Scientist: The site on this bacterial plasmid stabilization system protein mixes aromatic and aliphatic side chains with lysines and arginines. How does a nanobody cover the greasy parts while satisfying the charges beside them?

The target is: MTFKDVYILKDAVNDLEDGKIFYDQQELGVGDYFWDSVLADMESLMIHAGIHKKSNALHQMLAKRFPYVIYYEIKNDIVYVVAVLPMRRNPVWIIKKLEERS

The starting nanobody is: QVQLVESGGGSVQAGGSLRLSCAASGVTGRIVEMGWFRQAPGKQREFVAAITWGPGFAYYADSVKGRFTITRDNAKNTMYLQMDSLKPEDTAVYYCNALIYESEYDYDDYWGQGTQVTVSS

Here is the predicted structure of the unmutated complex.
């Protein structure tokens, strides 16, 4: 409603694929549930983008059902999802990933 | 204030079983995932198992797959670890962990004080 669109950048799509593979390796079919759940969280950014905390020039939205953080930026009323990363990763690793995508 | 209280640790012979419990109290936010970690003397803390709180999806370290089972009871804010076919290398202090959303914008992880598991040959 507030924003023109939500685009998921290639690196963030790859992050979703990695998460899908991880959960499917635990139990087949869970990866699809992960994917659909996080996509639904991202769709909320059409209305709620900009309200989430910001660090290192990116906003951070907490995924509702899975321990993941959705990193995004706003340019010209368009939301760009830059990364979707697990909470249990080493913080240094996360910072490096985000810096590679800036 | 969030407190995680482990129970069920103890000593067993190799091949035996134990059941650990972890009850979360004082939670004002929302639990998104709980898990078990362990630390043997002189070693780094290592992941054992975790379960997502809403959906209930479990995952395990390779070293325990097929022997350990994690479950949760959302109504009691309690998770369980059934440990079967125990080996001496499972000897460690087992720690409960919870990832909790404190608000829509912030989360933190919490740790129990640990419970000793000793498996003798």

Colleague: Every structure and binding outcome here is computed, not measured. Numbering is sequential along each chain, not by an antibody scheme. Initially, the binder's CDR2 lies against target F22, Y33 and F66, its CDR3 covers target L62 and M87, and its E33 and N97 hold target R88. Each mutant is compared with the parent, the best design so far.

Scientist: What does the binder mutant P55->I + E104->D + D109->Q do?

Colleague: Predicted affinity decreases. Binder residue 55 shifts from target Y33 to F66, while binder F57 loses both rings, so the loop may be trading contacts rather than adding them. The CDR3 mutations only graze the target.

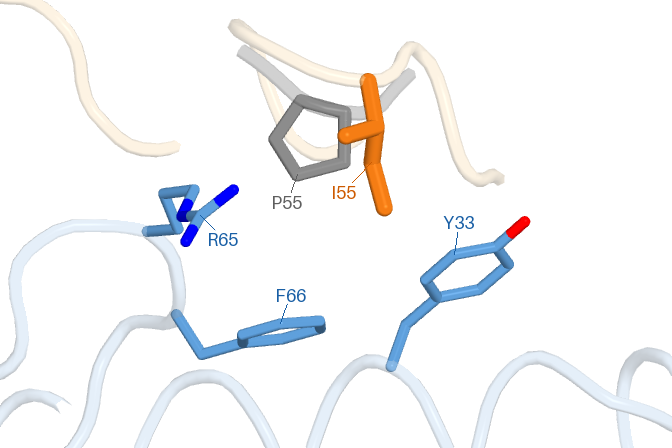
P55->I near target Y33, R65 and F66, with the old side chain gray, the new one orange and the target blue. In every panel, a dashed line is a polar contact in that particular model; the description keeps to bonds found in a majority of the models.

Scientist: And N97->D + Y101->M + Y107->L?

Colleague: That is a far poorer predicted binder, with no reliable pose. In the parent, N97 hydrogen-bonds to target R88, and both tyrosines cover target L62 and M87. Any of these mutations could be responsible.

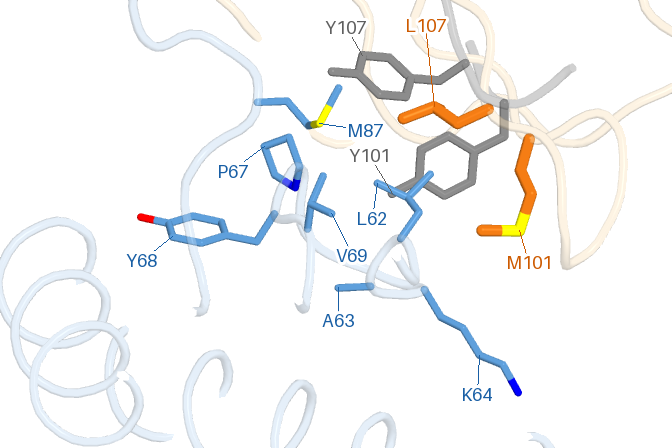
Y101->M + Y107->L near target L62, V69 and M87.

Scientist: What about T52->I + P55->I?

Colleague: Predicted affinity is about unchanged, so the parent stays. Binder I52 extends from target F66 to Y23 and P67, and I55 adds F66 to its Y33 contact. But binder F57 moves from those two rings to target Q26 and E27, perhaps cancelling the gain.

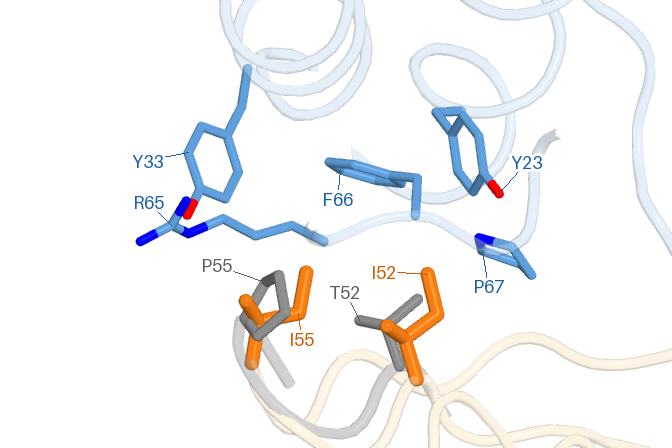
T52->I + P55->I beside target Y23, Y33, F66 and P67.

Scientist: How does T52->K + Y59->F + Y107->N fare?

Colleague: It is predicted to destabilize the complex greatly, and its placement is uncertain. Lysine brings charge where threonine met target F66, and asparagine offers target L62 and M87 little nonpolar surface. Binder residue 59 keeps a ring but loses its hydroxyl.

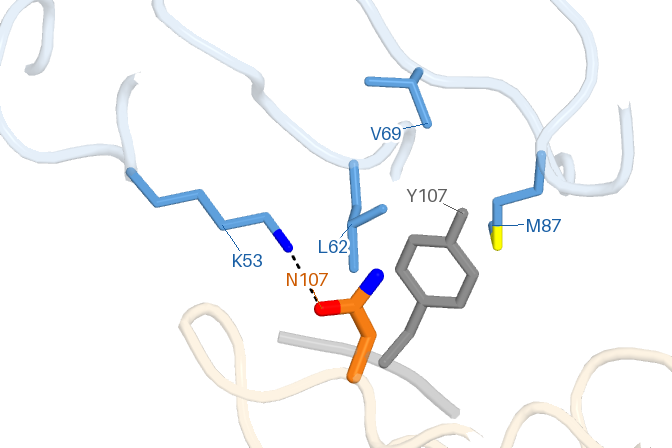
Y107->N near target K53, L62, V69 and M87.

Scientist: Next is R30->L + E33->Q + Y105->T.

Colleague: Predicted affinity decreases sharply, and no dependable pose emerges. Leucine lacks the side-chain donors with which binder R30 can bond to the target K64 backbone, glutamine cannot form a salt bridge with target R88, and threonine is smaller than the ring against target I51 and H52.

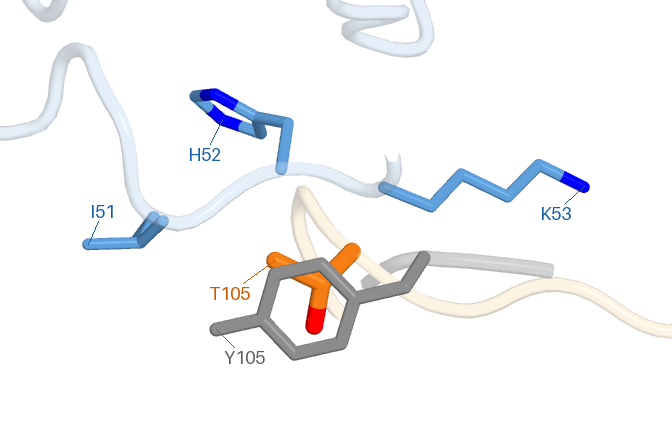
Y105->T beside target I51, H52 and K53.

Scientist: What happens with L99->K + Y105->L?

Colleague: This is expected to hurt badly. Binder K99 keeps target M87 but leaves R88, and binder E33 and N97 lose their bonds to that arginine too. Repulsion between like charges is a plausible cause. Meanwhile, binder L105 retains target H52 but loses I51.

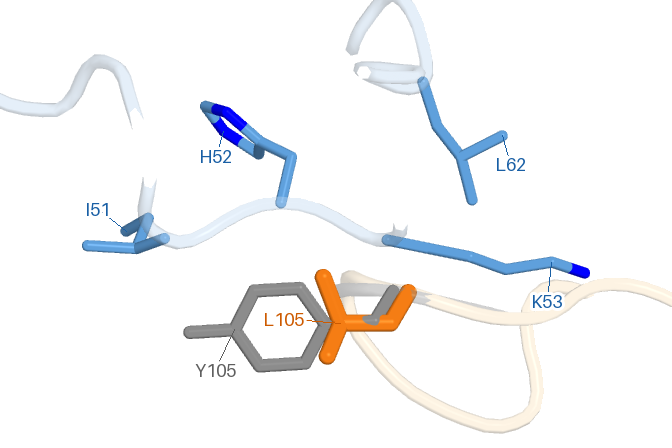
Y105->L near target I51, H52, K53 and L62.

Scientist: And Y101->E + E104->D?

Colleague: Predicted affinity increases, making this the new parent. Binder Y101 had lain against target L62, A63 and M87 and bonded to the target backbone, whereas glutamate only brushes L62. D104 makes no lasting contact. Binder Y107 gains target K53 and a hydrogen bond to Q60, so CDR3 may settle differently, but the contacts don't fully explain the result.

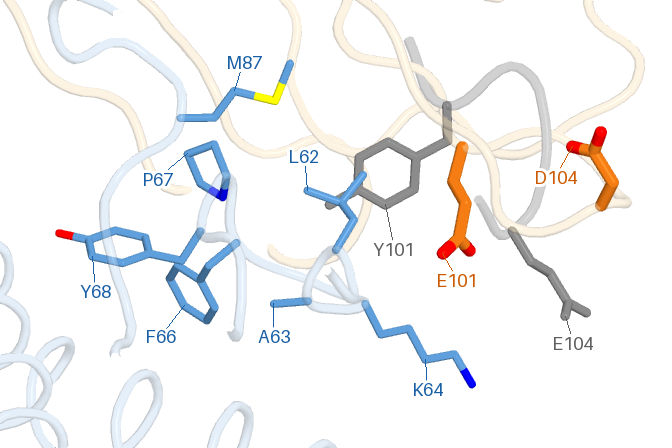
Y101->E + E104->D near target L62, A63, F66 and M87.

Scientist: On that parent, what does T52->I + P55->I + D108->S do?

Colleague: It is predicted to stabilize the complex and is carried forward. Binder I52 spans target Y23, F66 and P67, while I55 meets Y33 and F66, a natural setting for branched hydrocarbons. S108 has no steady contact. The isoleucine pair was neutral earlier, so the serine or the altered CDR3 background probably matters.

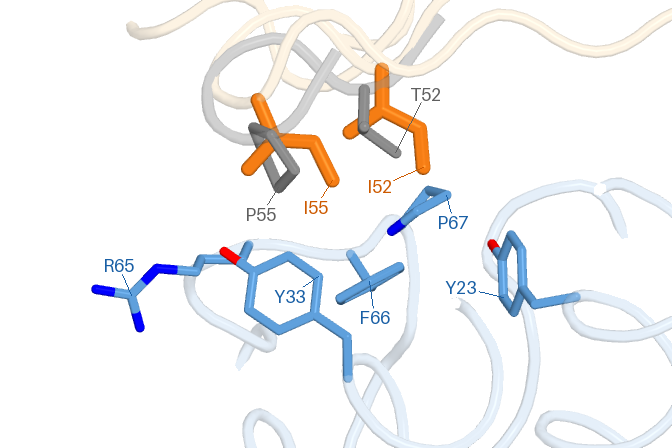
T52->I + P55->I among target Y23, Y33, R65, F66 and P67.

Scientist: What about I55->F + E101->Y?

Colleague: Predicted affinity decreases steeply. Binder F55 keeps target Y33, but both it and I52 lose F66, suggesting that a ring fits less well here. The restored binder Y101 touches target L62 and K64 without recovering its original backbone bonds.

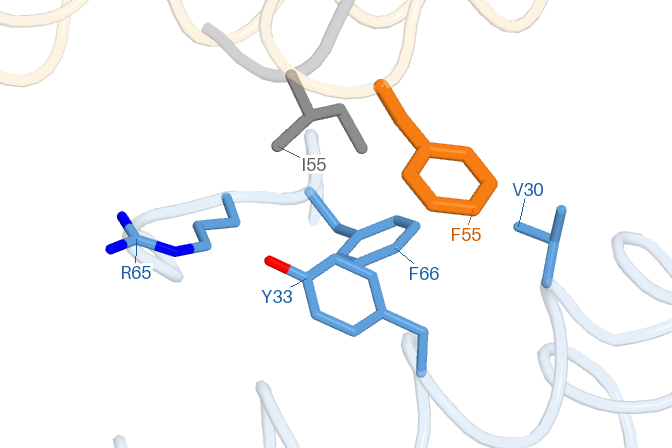
I55->F near target V30, Y33, R65 and F66.

Scientist: How about I52->V + I55->P + Y105->D?

Colleague: The mutant is a poorer predicted binder. Valine no longer reaches target Y23, and proline gives up target F66. Binder D105 meets target H52, where the tyrosine had only skimmed Q60 and L62. Thinner CDR2 packing may outweigh that addition.

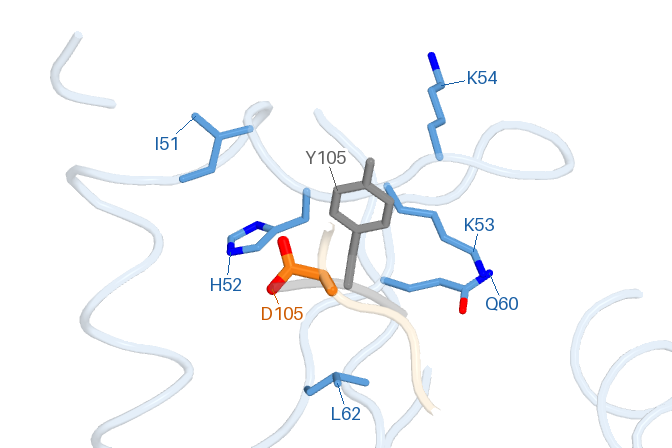
Y105->D near target H52, K53, Q60 and L62.

Scientist: And I52->V + Y105->Q + D106->A?

Colleague: That is expected to hurt. Binder V52 keeps only target P67, again suggesting that isoleucine's extra carbon is useful. Q105 reaches target H52, but A106 removes a negative charge near target K53, and binder Y107 loses a hydrogen bond to the target M87 backbone.

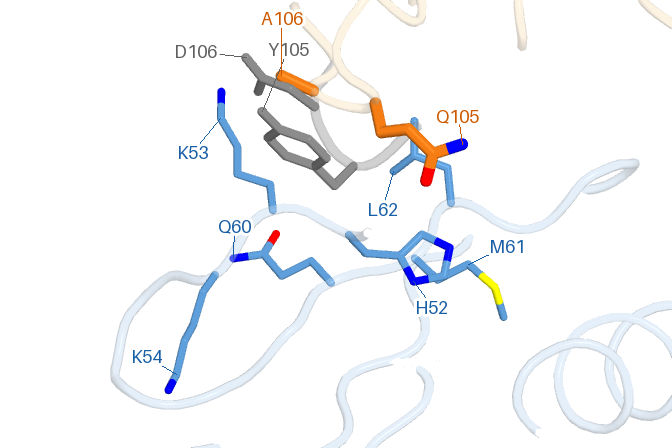
Y105->Q + D106->A near target H52, K53, Q60 and L62.

Scientist: What comes of I55->E + N97->G + S103->V?

Colleague: A large decrease in predicted affinity. Binder E55 gains a hydrogen bond to target Y33 and a salt bridge with R65, but loses F66. Glycine removes the bond to target R88, and V103 makes no stable contact. The new polar pairings apparently cannot repay the losses.

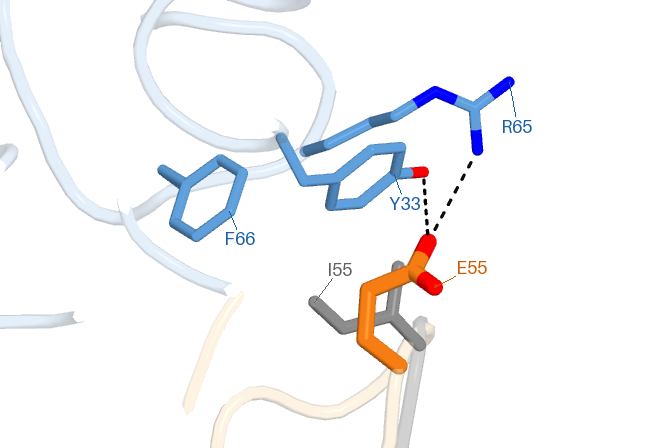
I55->E beside target Y33, R65 and F66.

Scientist: Next is L99->I + Y105->D + D109->Q.

Colleague: This is expected to help, and it becomes the parent. Binder I99 preserves the packing on target M87 and R88. D105 meets target H52 and hydrogen-bonds to the K53 backbone, while its own backbone bonds to Q60. Binder D106 now engages target K53 and Q60, and Q109 bonds to the target M87 backbone as Y107 lets go. This polar network may explain the gain, though D105 and Q109 each appeared earlier in poorer predicted binders.

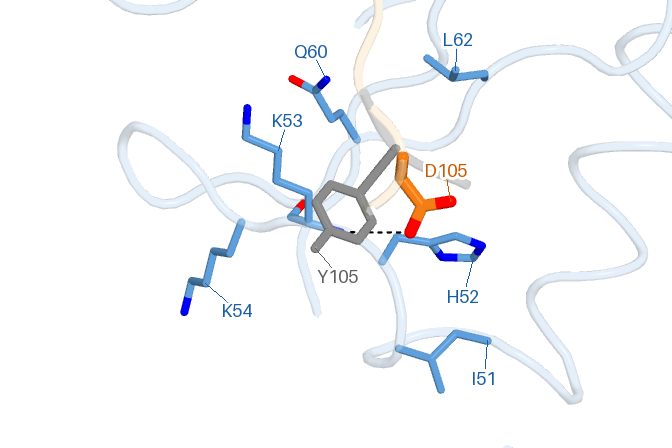
Y105->D among target I51, H52, K53 and Q60.

Scientist: What does M34->Y + I99->Q + D106->E do?

Colleague: It is predicted to destabilize the complex. Binder Q99 only grazes target M87 and R88, and Y34 makes no lasting contact. E106 keeps the salt bridge with target K53 but loses the bond to Q60, so length may matter as well as charge.

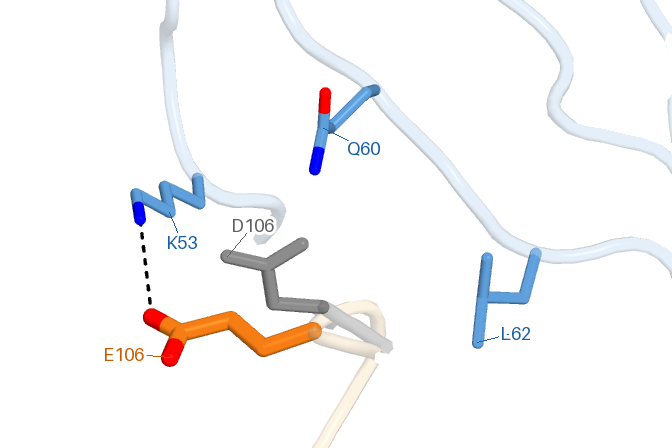
D106->E near target K53, Q60 and L62.

Scientist: And F57->Y + E101->N + Y107->L?

Colleague: Predicted affinity decreases greatly, with no trustworthy pose. The parent's F57 nestles against target Y23, Q26, E27 and V30, where a hydroxyl might not fit. Residue 101 loses its charge beside target L62, and leucine replaces the ring on target V69 and M87.

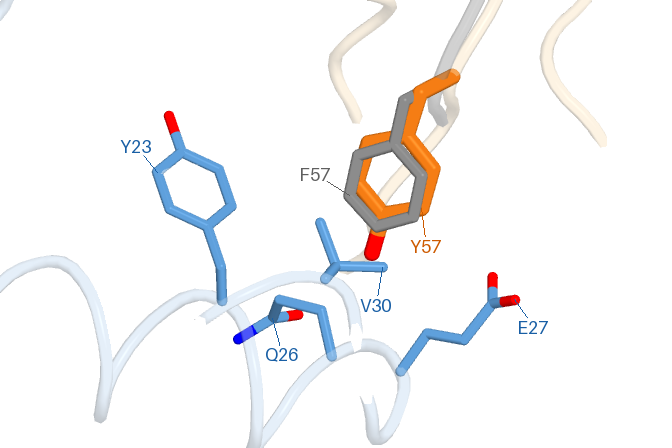
F57->Y, overlaid on the parent's pose, near target Y23, Q26, E27 and V30.

Scientist: How does M34->D + A50->W fare?

Colleague: It is a much poorer predicted binder, and its docking is unresolved. Both original residues only just reach target R88. Tryptophan might crowd that area, while aspartate could disturb the nanobody's core, where residue 34 typically points.

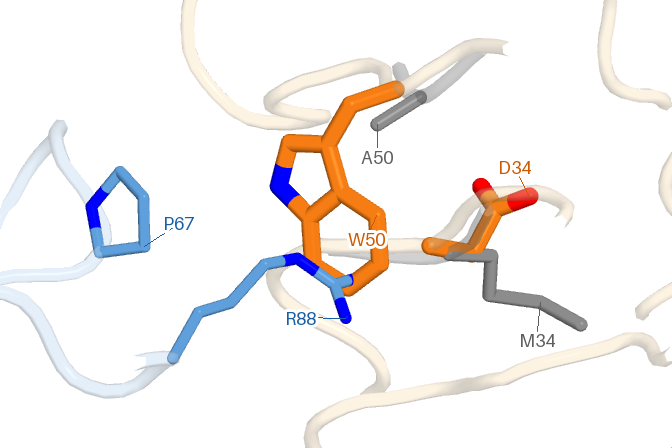
M34->D + A50->W, overlaid on the parent's pose, near target P67 and R88.

Scientist: What about I55->P + D105->G + Y107->K?

Colleague: This is expected to hurt severely, and no convincing pose is found. Proline replaces the isoleucine on target R65 and F66, glycine removes the carboxylate near target K53, and lysine brings charge to target V69 and M87.

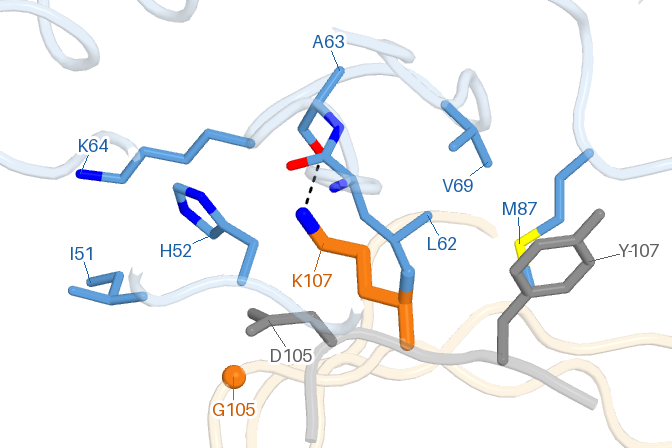
D105->G + Y107->K near target H52, L62, V69 and M87.

Scientist: Which design comes out best overall?

Colleague: The one carrying T52->I + P55->I + L99->I + Y101->E + E104->D + Y105->D + D108->S + D109->Q. It is a far better predicted binder than the start, with a confidently modelled interface.

Its sequence is: QVQLVESGGGSVQAGGSLRLSCAASGVTGRIVEMGWFRQAPGKQREFVAAIIWGIGFAYYADSVKGRFTITRDNAKNTMYLQMDSLKPEDTAVYYCNAIIEESDDDYSQYWGQGTQVTVSS

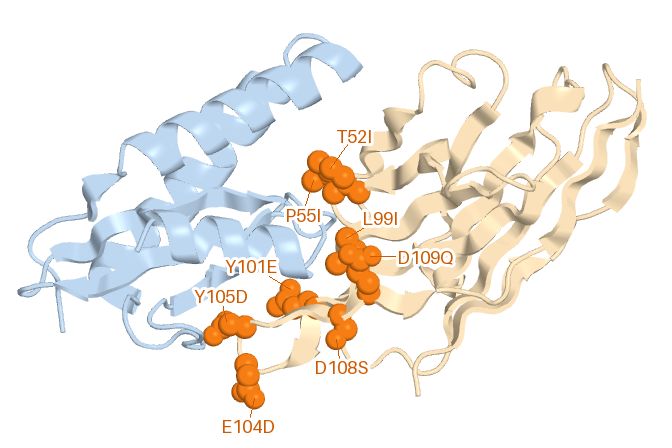
The whole final complex, with the target pale blue, the binder pale orange and side chains that differ from the start as orange spheres.

Scientist: So what does this target want from a binder?

Colleague: The predictions favor nonpolar packing bordered by well-placed polar groups. Binder isoleucines at 52 and 55 surround target F66, while aromatic F57 and Y59 cover the helix bearing target F22, Y23 and Q26. Target R88 is held by binder E33 and N97, with aliphatic I99 alongside. Binder Y107 covers target V69 and M87, and Q109 bonds to that methionine's backbone. Short acidic residues at binder 105 and 106 suit target H52, K53 and Q60, and the favored designs carry glutamate at binder 101.

The predictions disfavor mutants that shrink or charge binder 52, put a ring or charge at 55, make 99 polar, or disrupt the bonds to target R88. Every mutant replacing binder Y107 lacks a reliable pose. Because all these mutations come in groups, they support combinations more firmly than any single substitution.